The binding site on RNA polymerase sigma factor CnrH poses a problem of mixed chemistry. Acidic side chains lie among aromatic and aliphatic patches on several helices, next to a loop with exposed backbone. A binder has to cover the greasy surfaces without stranding polar groups away from water.

The target sequence is: MKIDIYSDNDSLIASLKKGDEKAYAYLMDTHYQKLCIYANSLIRNLFAAEDIVQNVFVRLWEQRIKLKSDQSLKSFLYKSVYNEFIDQYRKNQSLSTLEKSYFDALNAVVLDDDTETFERVMSVINREIQNLPPKCKEVFILSKKEGLTNAEIADYLKVTVKAVEAQITKAFSLLSASLEEKGRTILFLLFGHGKL

The starting minibinder, 82 residues long, meets it with two helices: MEELKREFEELSDEFEELRRKFKRKKREFREKAREKFSRGGGDSTSLVKILIEIVELKEELREVIEEMVEVYDEIVEEAKEE

None of these binders has been made or assayed, so all structures and outcomes are predictions. Each design is built on, and compared with, the best one so far, called the parent sequence.

## Design 1: positions 30 and 54

The binder takes tyrosine in place of Arg30, which lies against the target's Phe47 and Glu50, and phenylalanine in place of Ile54, which touches the target's Val58. Predicted affinity is lower. The binder docks differently, with Tyr30 on the target's Leu190 and Phe191, and Phe54 on the target's Phe118. Either ring might disturb the original fit.

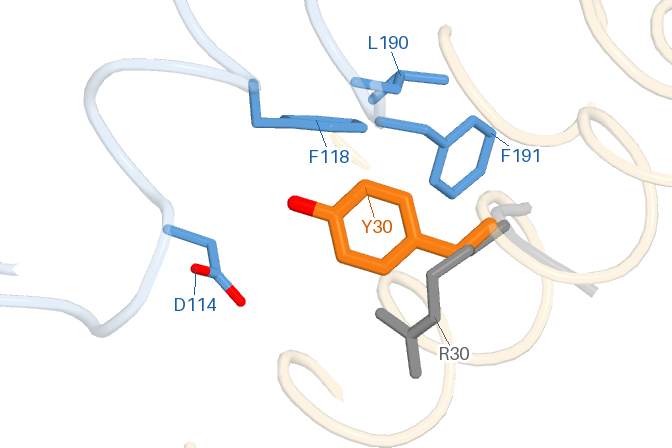
Tyrosine (orange) in place of Arg30 (gray), with target residues Phe118, Leu190 and Phe191 (blue). These views use one predicted model apiece and draw its polar contacts as dashes; the description keeps to bonds found in a majority of the models.

## Design 2: position 72

The edit is glutamate in place of Tyr72, which rests on the target's Phe172, Phe188 and Leu196 and hydrogen-bonds to its Thr169 backbone. Predicted affinity is about the same, so the parent sequence stays. Glu72 instead hydrogen-bonds to the target backbone from Gly183 to Thr185, and the binder's Ser12 and Phe15 reach the target's Phe188. These gains may offset the lost ring.

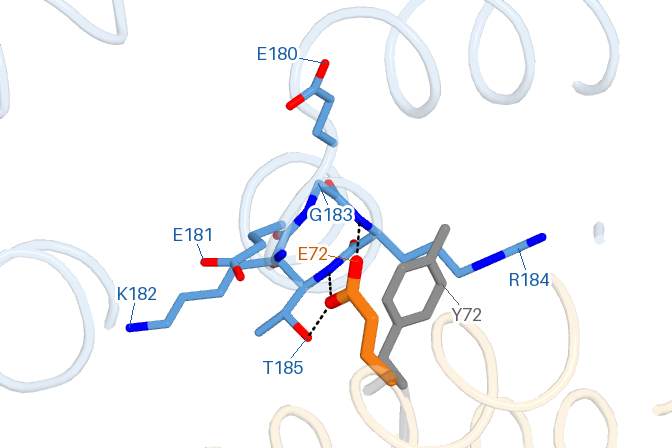
Glutamate in place of Tyr72, with target residues Gly183, Arg184 and Thr185.

## Design 3: position 30

Tyrosine in place of Arg30, the neighbor of the target's Phe47 and Glu50, now comes alone. This is a poorer predicted binder. The docking changes again, bringing Tyr30 to the target's Asp114, Phe118 and Leu190. This edit is thus harmful by itself, probably because it removes a positive charge beside an acidic patch.

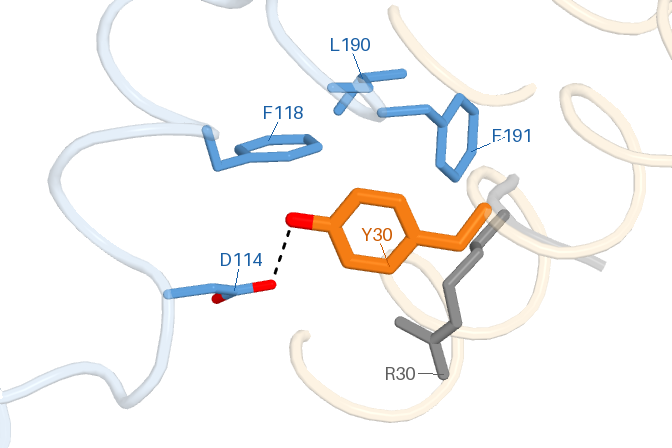
Tyrosine in place of Arg30, with target residues Asp114, Phe118 and Leu190.

## Design 4: position 58

Glutamine goes in place of Lys58, which forms a salt bridge with the target's Glu62 and touches its Ala108. The modelled interface deteriorates. The binder shifts, and Gln58 hydrogen-bonds to the target's Glu62 and meets its Leu98. A neutral hydrogen bond seems a poor substitute for a charge pair here.

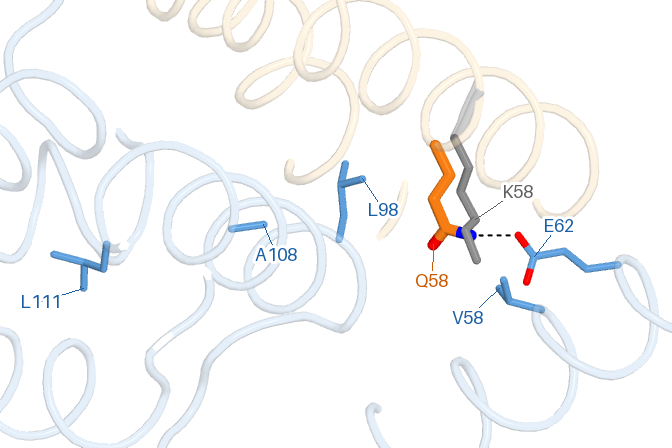
Glutamine in place of Lys58, with target residues Glu62, Leu98 and Ala108.

## Design 5: position 9

This design has glutamine in place of Glu9, which lies against the target's Lys195. It is expected to be a stronger binder and becomes the parent sequence. Gln9 only grazes the target's Gly194 and Lys195, so the contacts do not explain the gain.

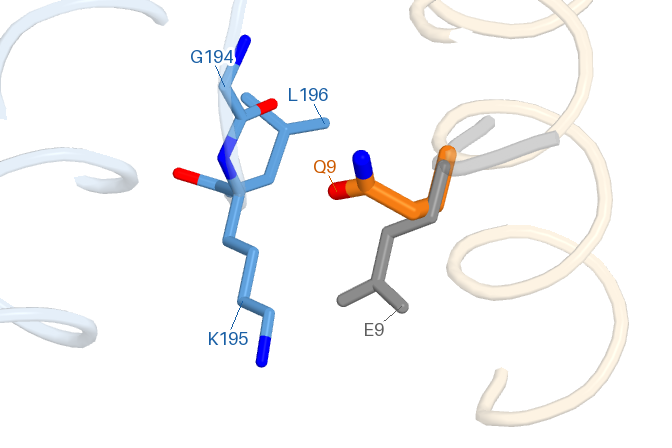
Glutamine in place of Glu9, with target residues Gly194, Lys195 and Leu196.

## Design 6: positions 30 and 34

The edits are glutamine in place of Arg30 and valine in place of Arg34. In the parent sequence, both arginines touch the target's Phe47 and form salt bridges with its Glu50. Predicted affinity is lower. The binder adopts another orientation, with both new side chains against the target's Phe191. The lost charge pairs probably helped set the docking, though the two edits cannot be separated here.

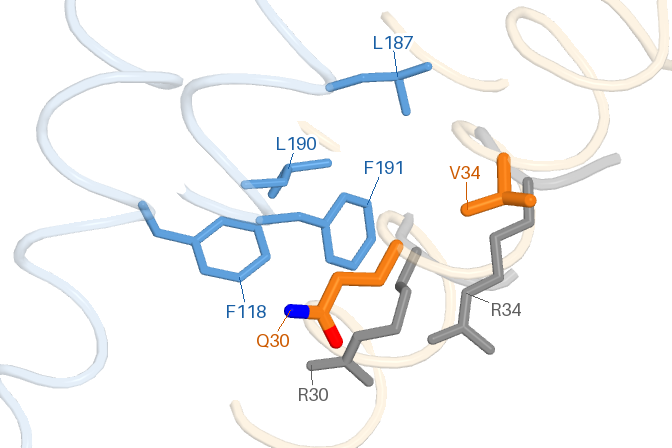
Glutamine in place of Arg30 and valine in place of Arg34, with target residues Phe118, Leu190 and Phe191.

## Design 7: positions 58 and 72

Arginine stands in place of Lys58, the partner of the target's Glu62, and phenylalanine in place of Tyr72, which sits on the target's Phe172, Phe188 and Leu196. The modelled interface is about as good as before, and neither edit is kept. Phe72 retains the ring's packing. Arg58 keeps the salt bridge and hydrogen-bonds to the target backbone at Asn107 and Ala108, but approaches the target's positive Arg59. The edits may each be neutral, or may cancel.

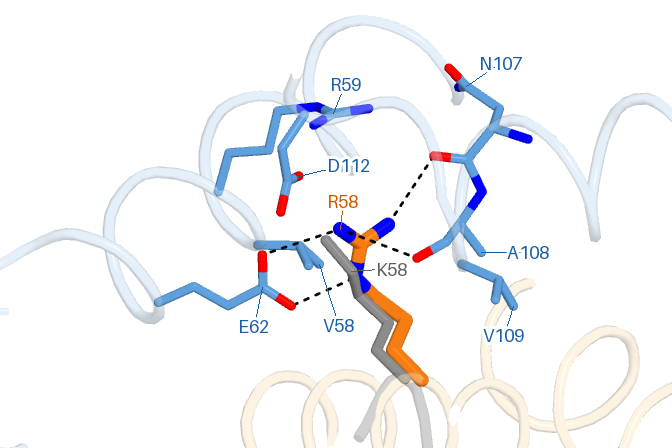
Arginine in place of Lys58, with target residues Arg59, Glu62, Asn107 and Ala108.

## Design 8: position 58

Here proline is in place of Lys58, which reaches from the second helix to the target's Glu62 and Ala108. Predicted affinity is far lower, and the binder cannot be placed reliably. Proline has neither a charge nor a backbone amide hydrogen, so it probably costs the salt bridge and disrupts the helix.

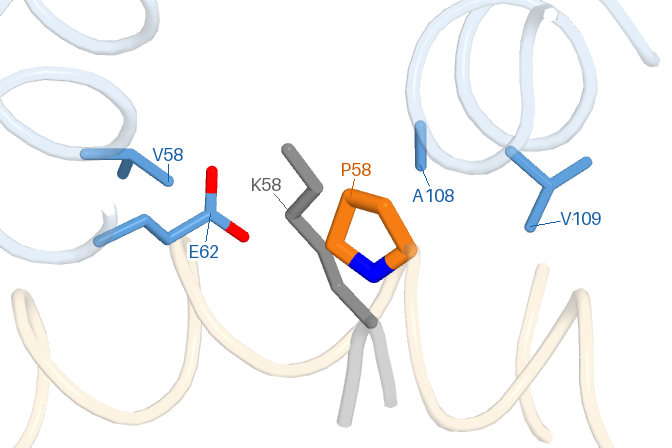
Proline in place of Lys58, laid onto the parent's pose, with target residues Glu62 and Ala108.

## Design 9: positions 37 and 72

Tyrosine comes in place of Phe37, which touches the target's Asp29, Tyr32 and Gln33, and methionine in place of Tyr72, on the target's Phe172, Phe188 and Leu196. Predicted affinity hardly moves, and the parent sequence stands. Tyr37 hydrogen-bonds to the target's Asp29 and Met72 covers the same patch as before, while the binder's Leu51 leaves the target's Met28. Gains and losses may balance.

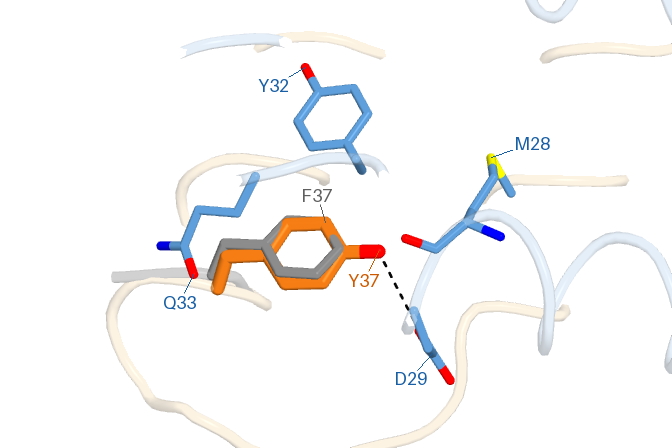
Tyrosine in place of Phe37, with target residues Asp29, Tyr32 and Gln33.

## Design 10: position 65

The edit puts histidine in place of Ile65, which nestles against the target's Leu189. The result is a much poorer predicted binder. It docks differently, with His65 on the target's Ala105 and Val109. A polar ring likely suits this greasy spot less well than an aliphatic chain.

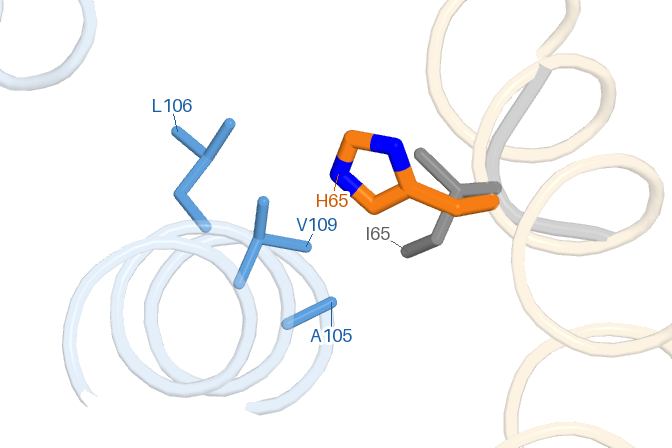
Histidine in place of Ile65, with target residues Ala105, Leu106 and Val109.

## Design 11: positions 48 and 51

The binder carries lysine in place of Val48 and tryptophan in place of Leu51. The valine fits among the target's Glu21, Tyr24, Ala25 and Met28, and the leucine against its Met28, Phe57 and Val58. The modelled interface deteriorates sharply, and no trustworthy docking emerges. Added charge, added bulk or both may be too much for this closely packed region.

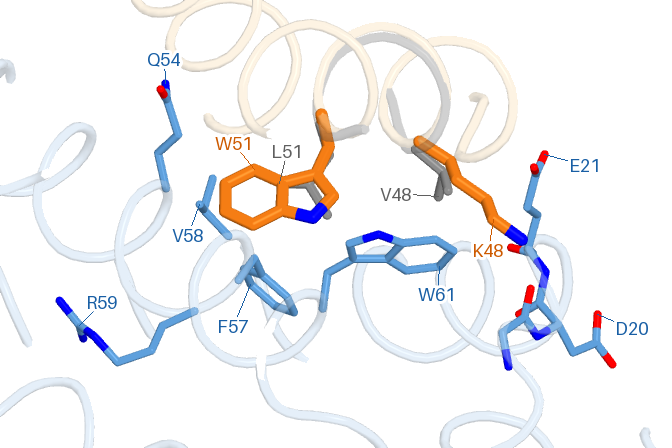
Lysine in place of Val48 and tryptophan in place of Leu51, laid onto the parent's pose, with target residues Glu21, Phe57 and Val58.

## Design 12: positions 16 and 42

Lysine goes in place of Glu16, which hydrogen-bonds to the target's Tyr102, and leucine in place of Gly42, a loop residue that brushes the target's Asp29. This is expected to be a weaker binder. It shifts on the target, Lys16 finds no lasting partner, and Leu42 remains peripheral. The lost hydrogen bond or a less flexible loop could be responsible.

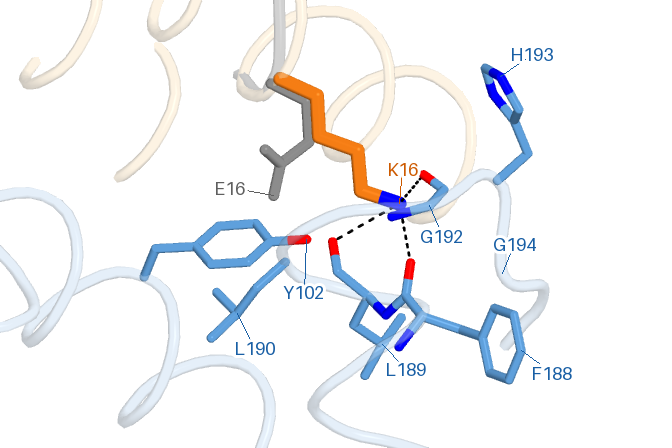
Lysine in place of Glu16, with target residues Tyr102, Leu189 and His193.

## Design 13: positions 8 and 22

The first helix takes tyrosine in place of Phe8, which touches the target's Phe188 and Leu196, and leucine in place of Phe22, which touches the target's Asp104. Predicted affinity is higher, and both edits join the parent sequence. Each keeps its old neighbors, and Tyr8 adds a hydrogen bond to the target's Gly194 backbone. The binder's Phe15 also gains the target's Ala105 and Leu189. The new hydroxyl and the adjusted packing may both help, but neither edit can be credited alone.

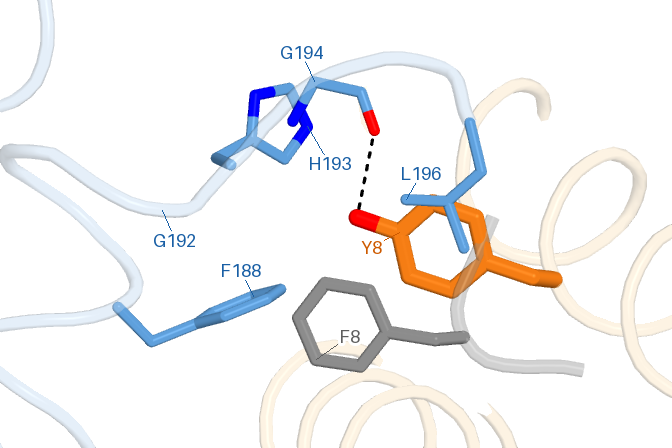
Tyrosine in place of Phe8, with target residues Phe188, Gly194 and Leu196.

## Design 14: positions 58 and 62

Isoleucine is in place of Lys58, which pairs with the target's Glu62, and glutamine in place of the binder's Arg62, which lies on the target's Ala108 and Val109. Predicted affinity is much lower. Ile58 scarcely reaches the target's Val58 and Glu62, Gln62 has no stable contact, and the binder's Phe15 and Arg19 lose contacts too. Removing positive charge near the target's glutamate is a plausible cause.

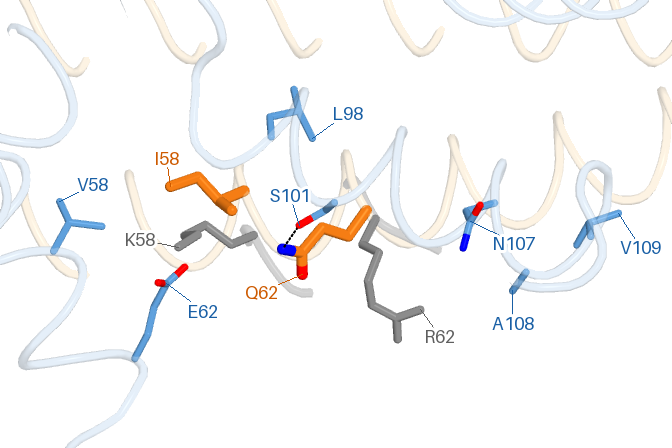
Isoleucine in place of Lys58 and glutamine in place of Arg62, with target residues Val58, Glu62, Ala108 and Val109.

## Design 15: position 58

Arginine in place of Lys58 returns as a single edit. The lysine touches the target's Val58 and pairs with its Glu62. The modelled interface improves, and the edit is carried forward. Arg58 keeps those contacts, touches the target's Ala108 and hydrogen-bonds to its Asn107, while the binder's Arg62 also pairs with the target's Glu62. Arginine's broad, charged tip appears to gain enough to outweigh the nearby target Arg59. Design 7 differed at positions 8, 22 and 72, which may be why it showed no gain.

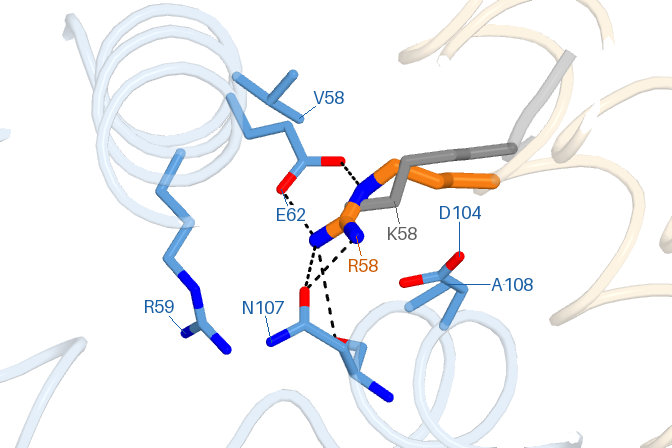
Arginine in place of Lys58, with target residues Val58, Arg59, Glu62 and Asn107.

## Design 16: position 58

Proline now goes in place of Arg58, which links the target's Glu62 and Asn107. The design is expected to be a far weaker binder. Pro58 touches only the target's Ala108, and the binder's Arg62 loses its salt bridge too. Lost charge pairing and helix strain are again the likely causes.

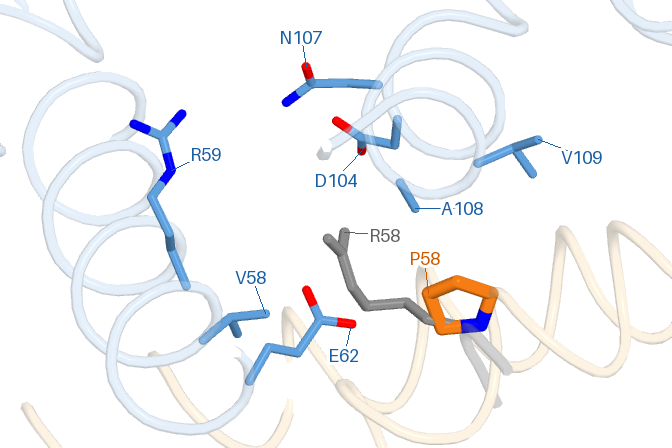
Proline in place of Arg58, with target residues Glu62, Asn107 and Ala108.

## Design 17: position 65

This design has leucine in place of Ile65, the neighbor of the target's Leu189. Predicted affinity is essentially unchanged, and isoleucine stays. Leu65 keeps that contact and also reaches the target's Val109 and Phe188. Unlike histidine, it preserves the aliphatic character that seems to matter here.

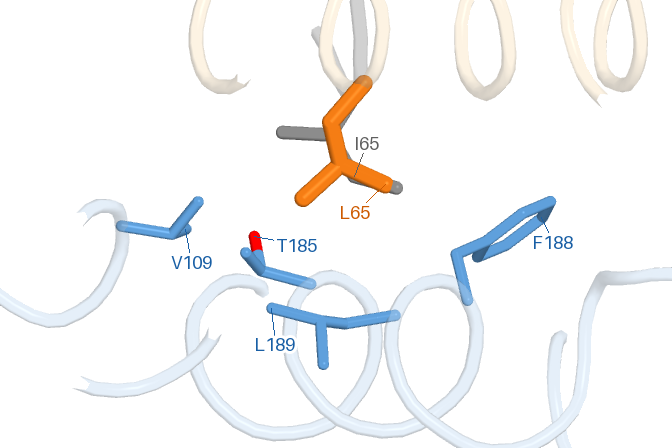
Leucine in place of Ile65, with target residues Val109, Phe188 and Leu189.

## Design 18: position 58

The edit is methionine in place of Arg58, which contacts the target's Val58, Glu62, Asn107 and Ala108. The modelled interface deteriorates greatly. The binder shifts, Met58 retains only the target's Val58, and the binder's Tyr8 and Arg19 lose hydrogen bonds to the target backbone. Length without charge apparently cannot hold this position.

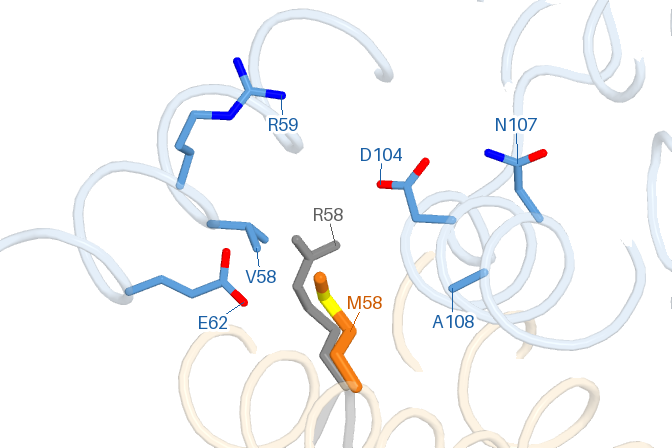
Methionine in place of Arg58, with target residues Val58, Glu62 and Asn107.

## What the predictions favor

The best overall is design 15, a far better predicted binder than the start. It carries tyrosine in place of Phe8, glutamine in place of Glu9, leucine in place of Phe22 and arginine in place of Lys58.

Its sequence is: MEELKREYQELSDEFEELRRKLKRKKREFREKAREKFSRGGGDSTSLVKILIEIVELREELREVIEEMVEVYDEIVEEAKEE

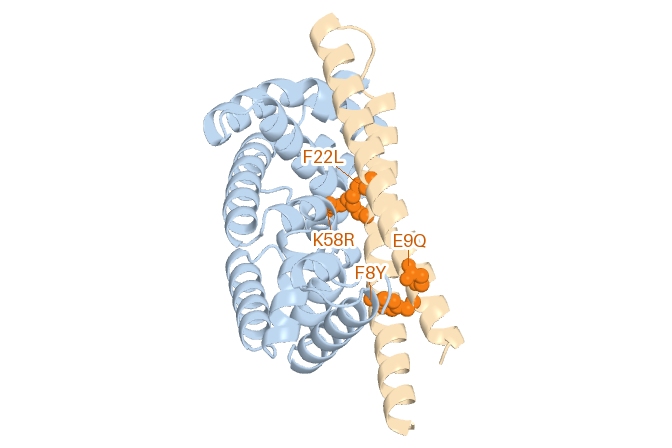
The final complex, with the target pale blue, the binder pale orange and the side chains that differ from the start as orange spheres.

The predictions favor positive side chains facing the target's acids: arginine at binder positions 58 and 62 for the target's Glu62, and at 30 and 34 for its Glu50. Single edits support this at 30 and 58, whereas 34 and 62 change only alongside other edits.

The nonpolar patches favor aliphatic residues, with isoleucine or leucine at binder position 65 and, on the evidence of a paired edit, valine at 48 and leucine at 51. Tyrosine at 8, favored together with leucine at 22, combines packing with a hydrogen bond to the target's loop backbone, at Gly192 in the final model. Glutamine is preferred to glutamate at binder position 9 for reasons that remain unclear, and position 72 tolerates varied chemistry.

The predictions argue against neutralizing binder positions 30 or 58, placing proline at 58 or histidine at 65, and combining lysine at 48 with tryptophan at 51 or lysine at 16 with leucine at 42.